The starting design was a nanobody modelled against a DUF2846 domain-containing protein from Aquabacterium sp., resting mostly on the target's loops.

Target sequence: MRRLASRTDSGRIVVVRGQWGDLRGVAEPLLGGEPLQQMIPYSAFAVDVPAGRHQLSTGTDSTAATVDVAAGSVVAVELRRRLDTRDAYDVVPLGRQEAQTLMQGIRVLGLFDRTAPAAGGPRL

Starting nanobody: QVQLQESGGGLVQPGGSLTLSCAASGYTGNPLITGWFRQAPGKENEGVAAIIVFASETTYADSVKGRFTISRDNAKDTVYLRMNSLKPEDTAIYYCASIYETSIPNRFRQYWGQGTQVTVSS

Backbone model:
């Protein structure tokens, strides 16, 4: 029961920073406003999440994008740096072959787990 | 705590050459990525060239390809930018920057030098 529910109600987001010529800064994507993993240029990580809609952003200025993750699926996205601003990024969907190509020469930072309900709940 | 110091800037005529140096001190390992950036008056800071040390690759902005060459001397913890065929639009303050992994795995910090002026004018 538990094993099947975890697989049938979760999916995976792969976040890639592989844009050619993107040399600037350390990016820290936020999932629903919570920090995930810092990324250097030419790096990637994966995170397991509940199936459904998730918000990804790279800063307090909230160029947040919605990432829809089906149960049992893997969705790849690229953090693509905007050329005209301070370390702002767009979240761009990647196809499977695109993601595989970008992963060549990429530093893989790890696999993280955000499938558990948020601890603590509301503060009083 | 890494300190980066640029040197080698100056005034040069169009078509001339300069070599910039970026010396690193106060760190305990090799950088993951190190590169050169520039900021011209009234413009945004832009990347010029970088060495992706962990992948043994270099990359250049399109505007400088074929004219600029980045290299690294591991023994001296120094990165160079050799600039040939300089143009007035290359006039800027040039900064080096390096990304290091901290003592916490997968935590990173970028350090910047203070800049060196390059002026290309007749």
């Amino acid at each position: 029961m538990r094993r099947l529910a975890s697989r049938t109600d979760s999916g995976r987001i792969v976040v890639v920073r592989g844009q050619w010529g993107d040399l600037r800064g350390v990016a820290e994507p936020l999932l629903g406003g919570e920090p995930l993993q810092q990324m250097i240029p030419y790096s990637a990580f994966a995170v397991d999440v509940p199936a459904g809609r998730h918000q990804l952003s790279t800063g307090t200025d909230s160029t947040a994008a919605t990432v829809d993750v089906a149960a049992g699926s893997v969705v790849a996205v690229e953090l693509r740096r905007r050329l005209d601003t301070r370390d702002a990024y767009d979240v761009v969907p990647l196809g499977r072959q695109e993601a595989q190509t970008l992963m060549q020469g990429i530093r893989v930072l790890g696999l993280f787990d955000r499938t558990a309900p948020a601890a603590g709940g509301p503060r009083l | 705590q890494v300190q980066l110091q640029e040197s080698g800037g100056g005034l040069v005529q169009p078509g001339g050459s300069l070599t910039l140096s970026c010396a690193a001190s106060g760190y305990t390992g090799n950088p993951l990525i190190t590169g050169w950036f520039r900021q011209a008056p009234g413009k945004e800071n832009e990347g010029v060239a970088a060495i992706i040390v962990f992948a043994s690759e270099t990359t250049y902005a399109d505007s400088v390809k074929g004219r600029f060459t980045i290299s690294r001397d591991n023994a001296k913890d120094t990165v160079y930018l050799r600039m040939n065929s300089l143009k007035p639009e290359d006039t800027a303050i040039y900064y080096c920057a390096s990304i290091y992994e901290t003592s916490i795995p997968n935590r990173f910090r970028q350090y910047w030098g203070q800049g060196t002026q390059v002026t290309v004018s007749s």

All structures and effects on binding described here came from computation, not experiment. Residues are numbered sequentially along each chain, without an antibody numbering scheme.

The binder's L32, I33, F54, I99 and F108 gathered around the target's I40, while its framework residues F37 and A50 lay against the target's L23. Two salt bridges joined CDR3 to the target: binder E101 with target R107, and binder R107 with target E28. Both chains had an arginine at 107, so keep the two apart. Every mutation was made in the binder, on the current lead, meaning the best design up to that point.

Carrying I99M, E101W and R107S, the binder was predicted to bind far worse than the starting design. Its I99 had packed against the target's I40 and P41, and the other two CDR3 residues had supplied both salt bridges. The variant could not be placed reliably, so its new contacts were unknown and no single mutation could be blamed.

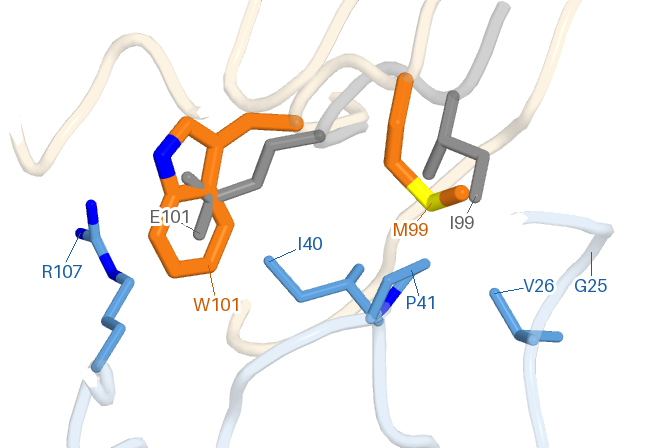
Binder mutations I99M and E101W near target I40, P41 and R107, with old side chains gray, new ones orange and target residues blue. In every panel, a dashed line is a polar contact in that particular model; the text counts only contacts that most of the models share.

Computationally, the binder carrying I33S, I52V and F108Y bound very unfavorably compared with the current lead. The original residues had covered the target's I40 and P41, its Y42, and a patch including V26 and L109. No dependable bound structure emerged, but shrinking two hydrophobic side chains and adding a hydroxyl to a third plausibly disrupted this packing.

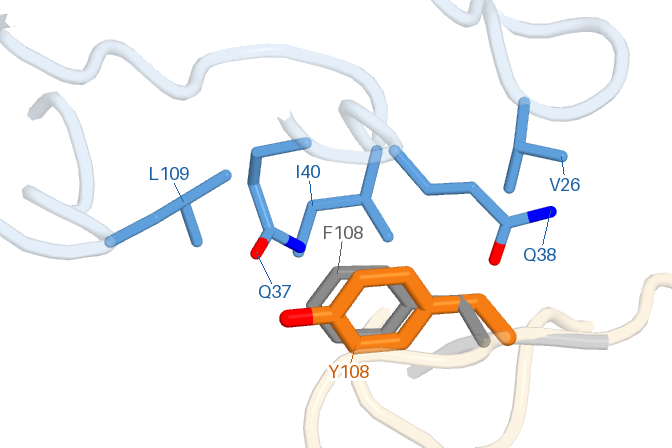
Binder mutation F108Y near target V26, Q38, I40 and L109.

For E101Y, N106Q and R107H, the computed result was much weaker binding. Both salt-bridging residues were replaced, along with N106, which had hydrogen-bonded to the target's Q37 and the backbone of its L109. The binding geometry was too uncertain to show what the replacements did.

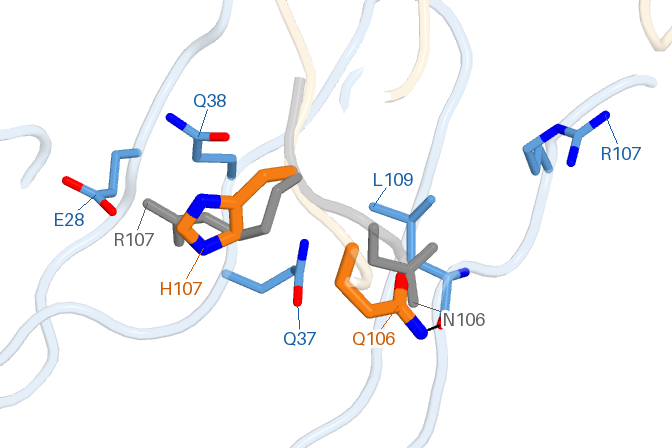
Binder mutations N106Q and R107H near target E28, Q37, Q38 and L109.

When E101Y alone was introduced into the current lead, predicted binding declined. The salt bridge to the target's R107 became a hydrogen bond. New CDR2 contacts with the target's W20 and G105 did not make up the difference, suggesting that this arginine preferred a charged partner.

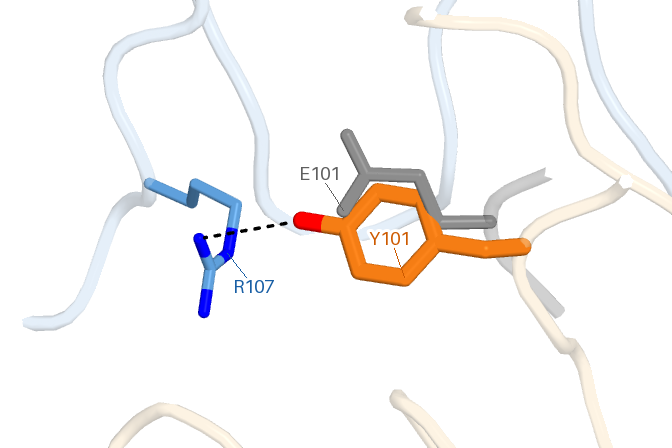
Binder mutation E101Y beside target R107.

The variant with R107P and R109I showed a large loss in predicted binding. In CDR3, R107 had engaged the target's E28 and Q38, while R109 had only brushed its V26. Proline restricts the backbone and might have distorted the loop around the binder's F108, though there was no trustworthy model of the complex to check.

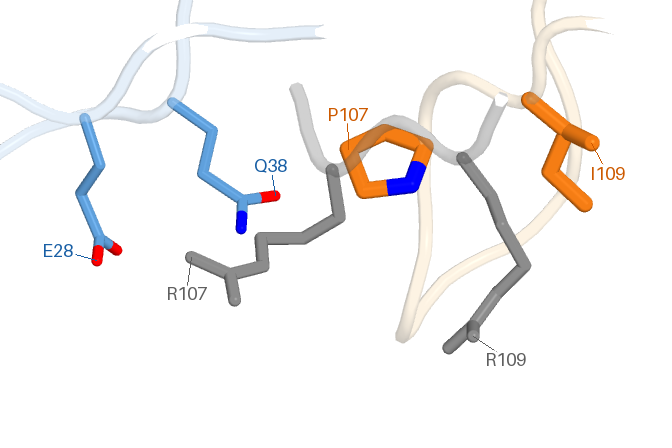
Binder mutations R107P and R109I, with target E28 and Q38.

With L32D and T59M, the binder was expected to bind about as well as the current lead. In CDR1, D32 still touched the target's I40 and added a salt bridge to its R107. In CDR2, M59 kept the target's W20 and reached its Y42. Meanwhile, the binder's F108 traded packing on target Q38 for target R107. The extra contacts brought no net benefit.

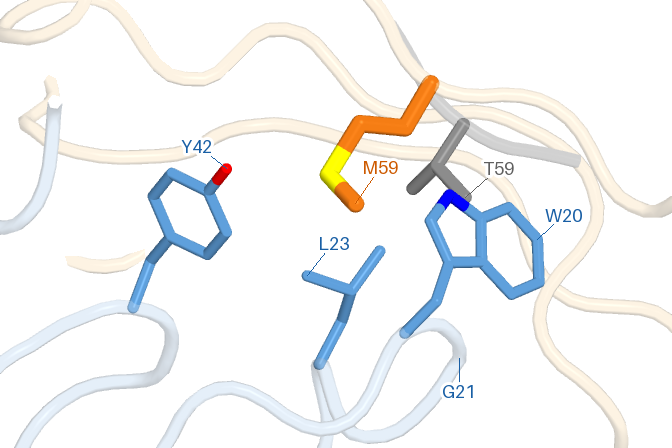
Binder mutation T59M near target W20, G21, L23 and Y42.

Computationally, the binder carrying T59F, I104T and R107N bound favorably compared with the current lead, and replaced it. Where T59 had touched only the target's W20, F59 spread across W20, G21 and L23. Binder position 104 made no lasting contact before or after, and N107 gave up the salt bridge to target E28, merely grazing Q38. The broader aromatic packing was the likeliest source of the gain, although it was not tested alone.

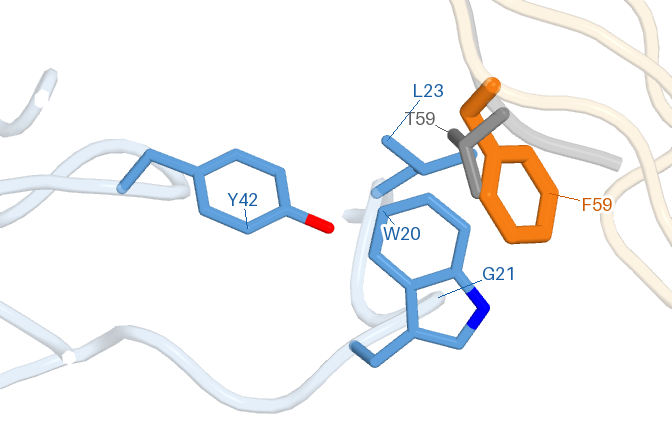
Binder mutation T59F near target W20, G21, L23 and Y42.

For A55K and N107R, the calculation gave tighter binding, and this variant became the current lead. In CDR2, A55 had scarcely reached the target's G105, whereas the longer lysine lay against both G105 and Y42. The restored arginine recovered its salt bridge to target E28 and its packing on Q38. The binder's N45 also engaged target R24, and its I52 reached target L23. Either mutation, or both, could have been responsible.

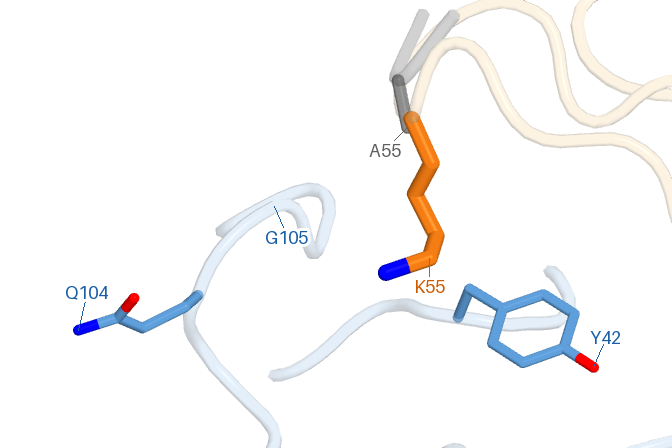
Binder mutation A55K near target Y42, Q104 and G105.

When L32F and F59K were introduced, predicted binding fell sharply. F32 kept the target's I40 and pressed against its R107, while the salt bridge from binder E101 to that arginine disappeared. K59 touched the target's W20 and Y42 but left G21 and L23. Crowding at the arginine and loss of the ring at binder position 59 may both have contributed.

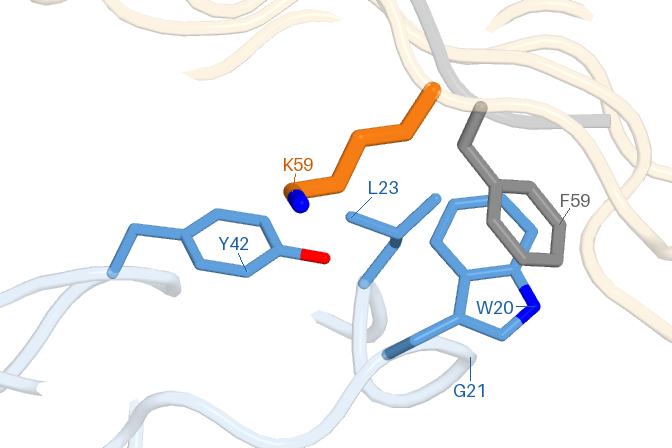
Binder mutation F59K near target W20, G21, L23 and Y42.

For the variant with L32P and I33T, the prediction was a large loss relative to the current lead. These CDR1 positions had packed on the target's I40 and P41, respectively, and the smaller replacements made only glancing contacts. The binder's I99 also lost target I40, and its F108 stopped packing on target Q38, as though the whole hydrophobic cluster had loosened.

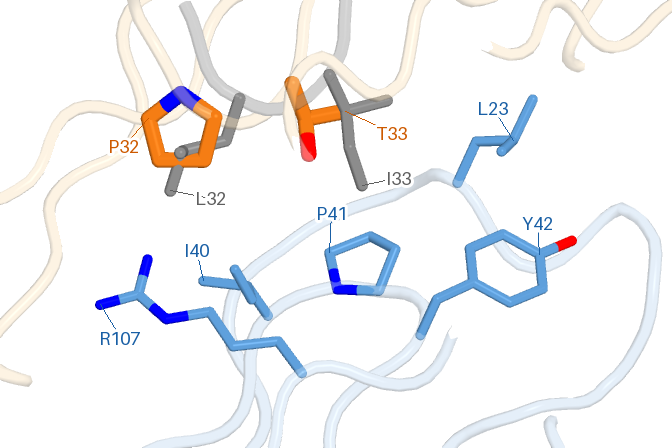
Binder mutations L32P and I33T near target L23, I40 and P41.

Carrying I33E, F54R and N106L, the binder was predicted to bind far worse than the current lead. E33 stayed on the target's P41, putting a charge against a nonpolar ring. R54 lost the phenylalanine's packing on the target's I40 and Y42 and only skimmed its like-charged R107. L106 kept a backbone hydrogen bond to target Q37, but its side chain could not bond to the backbone of target L109. Each change offered a plausible cost.

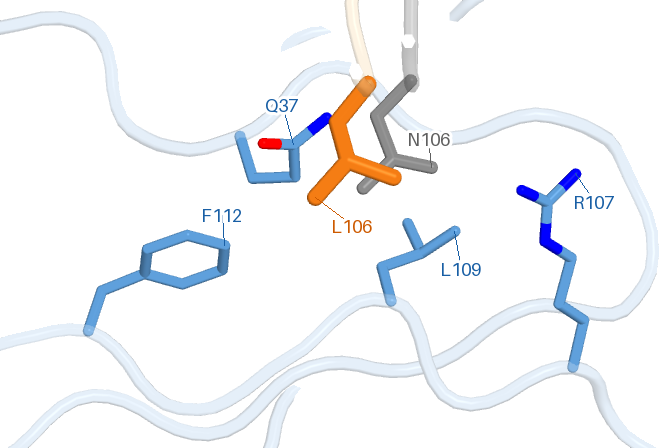
Binder mutation N106L near target Q37, R107 and L109.

In the model, the binder carrying I99V bound unfavorably compared with the current lead. Isoleucine had packed against the target's R24, I40 and P41; valine, one carbon smaller, made only faint contact with G25 and I40. The binder's F108 also lost target V26. This spot appeared to need the fuller side chain.

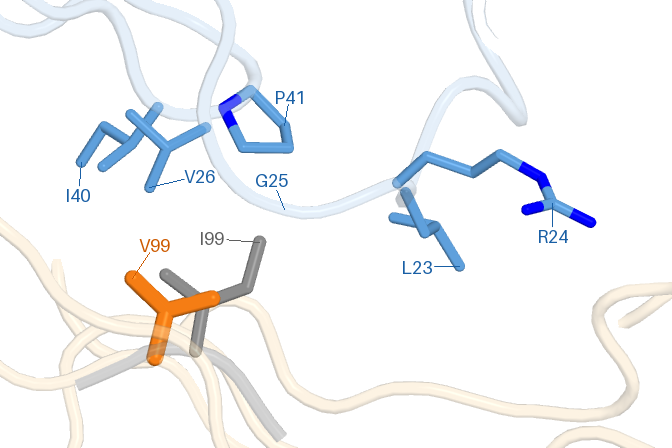
Binder mutation I99V near target R24, G25, I40 and P41.

For L32E, R107W and F108T, computed binding was much weaker. The mutations replaced a leucine on the target's I40, the arginine paired with its E28, and the ring spanning its V26, Q38, I40 and L109. Threonine seemed too small to cover that surface, but without a credible placement of the variant, the cause stayed open.

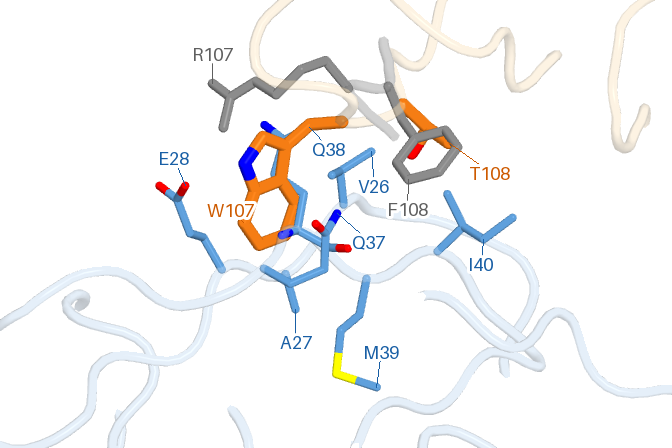
Binder mutations F108T and R107W near target V26, E28, Q38 and I40, with the variant laid onto the earlier design's pose.

When F54K and I99V were introduced together, predicted binding dropped steeply. K54 made no sustained contact where phenylalanine had covered the target's I40, Y42 and R107, and V99 retained only I40. Since I99V alone had cost less, F54K probably added damage of its own.

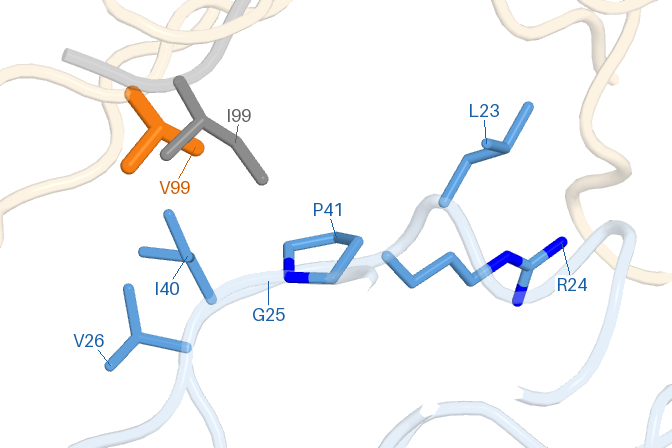
Binder mutation I99V near target R24, V26, I40 and P41.

The F108H variant showed a large loss in predicted binding. Histidine preserved the backbone hydrogen bond to the target's Q38 and still touched I40, but lost the packing on V26, Q38 and L109. A smaller, more polar ring apparently could not stand in for phenylalanine on this largely hydrophobic patch.

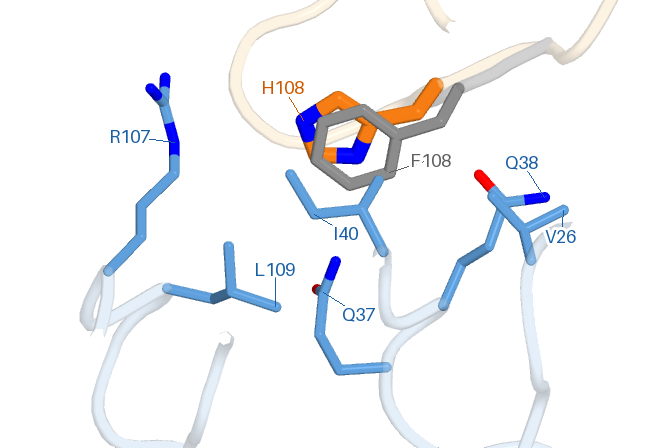
Binder mutation F108H near target V26, Q38, I40 and L109.

With Q110Y, the binder was expected to bind worse than the current lead. This CDR3 glutamine had packed on the target's R24 and hydrogen-bonded to the backbone of G25. Tyrosine lay against both residues but lacked the hydrogen bond, which seemed to matter more than the added bulk.

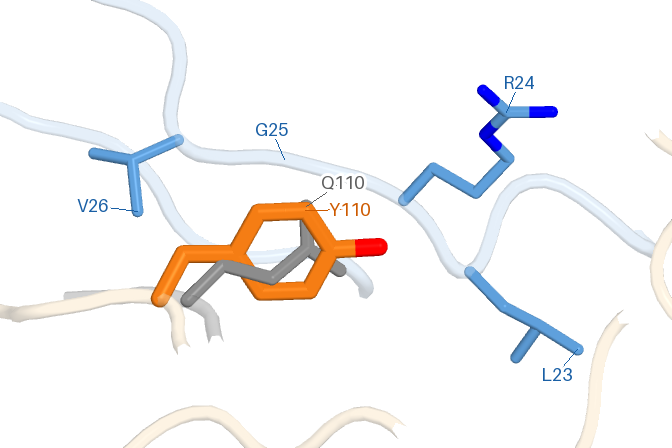
Binder mutation Q110Y near target R24 and G25.

Computationally, the binder carrying Q110E bound favorably compared with the current lead, and took its place. Glutamate kept the hydrogen bond to the backbone of target G25, although both it and binder N45 lost contact with target R24. The contacts alone did not explain the gain. A negative charge may have strengthened the hydrogen bond or suited the nearby arginine, but no salt bridge was seen.

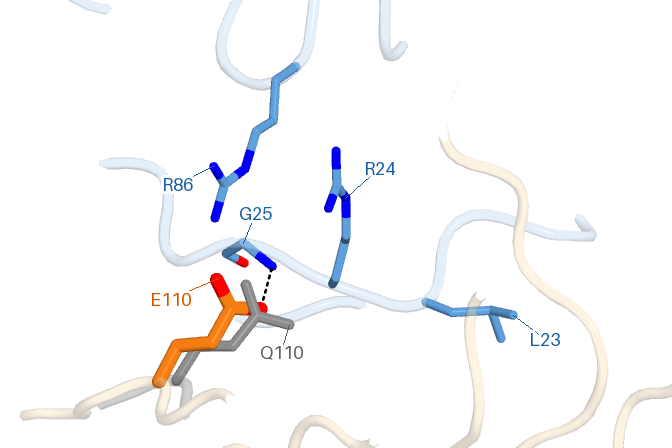
Binder mutation Q110E near target R24, G25 and R86.

For R107T, computed binding was essentially unaltered, and the current lead was kept. Threonine gave up the salt bridge to the target's E28 and only brushed Q38. That bridge therefore seemed dispensable, which fitted the earlier gain in the variant containing R107N and pointed to A55K as the likelier contributor when the arginine was restored.

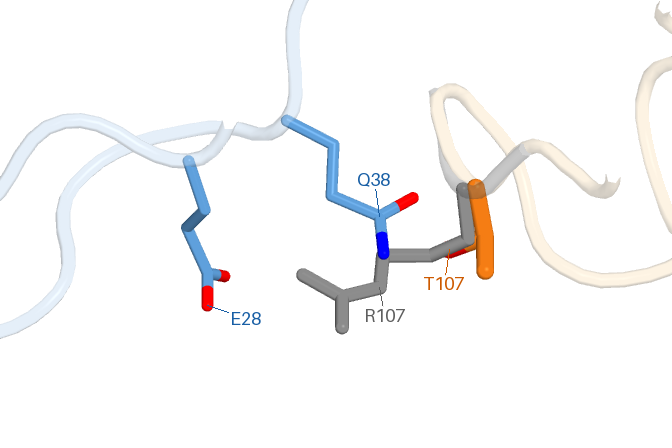
Binder mutation R107T near target E28 and Q38.

The best design overall carried A55K, T59F, I104T and Q110E. It was predicted to bind far better than the starting nanobody, and its interface was modelled with confidence.

Final nanobody: QVQLQESGGGLVQPGGSLTLSCAASGYTGNPLITGWFRQAPGKENEGVAAIIVFKSETFYADSVKGRFTISRDNAKDTVYLRMNSLKPEDTAIYYCASIYETSTPNRFREYWGQGTQVTVSS

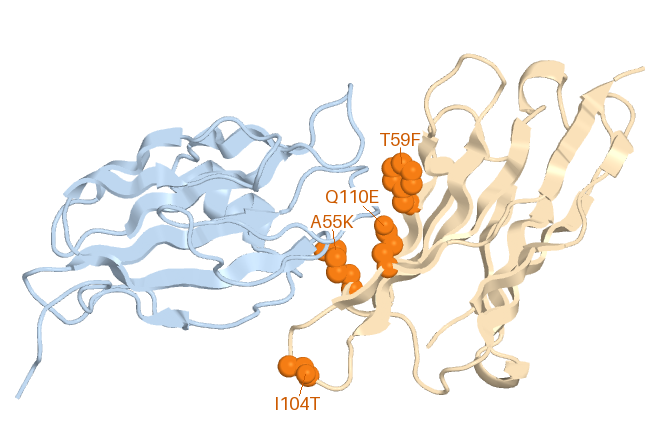
The final complex, with the target pale blue, the binder pale orange and side chains that differ from the start as orange spheres.

The predictions favored, above all, close hydrophobic packing around the target's I40, P41 and Y42. Single mutations supported phenylalanine at binder position 108 and isoleucine at 99, while combined mutations suggested keeping I33 and F54. The best design also had an aromatic ring at 59 over the target's W20, G21 and L23, and a lysine at 55 that packed on target Y42 and hydrogen-bonded to the backbone of Q104 and G105.

Among polar contacts, the predictions favored glutamate at binder position 101, facing the target's R107, and at 110, facing the backbone of its G25. The bridge to target E28 appeared optional, and binder position 32 tolerated aspartate alongside T59M. The changes to avoid were smaller or more polar side chains at 33, 99 and 108, positive charge at 54, and tyrosine in place of either glutamate.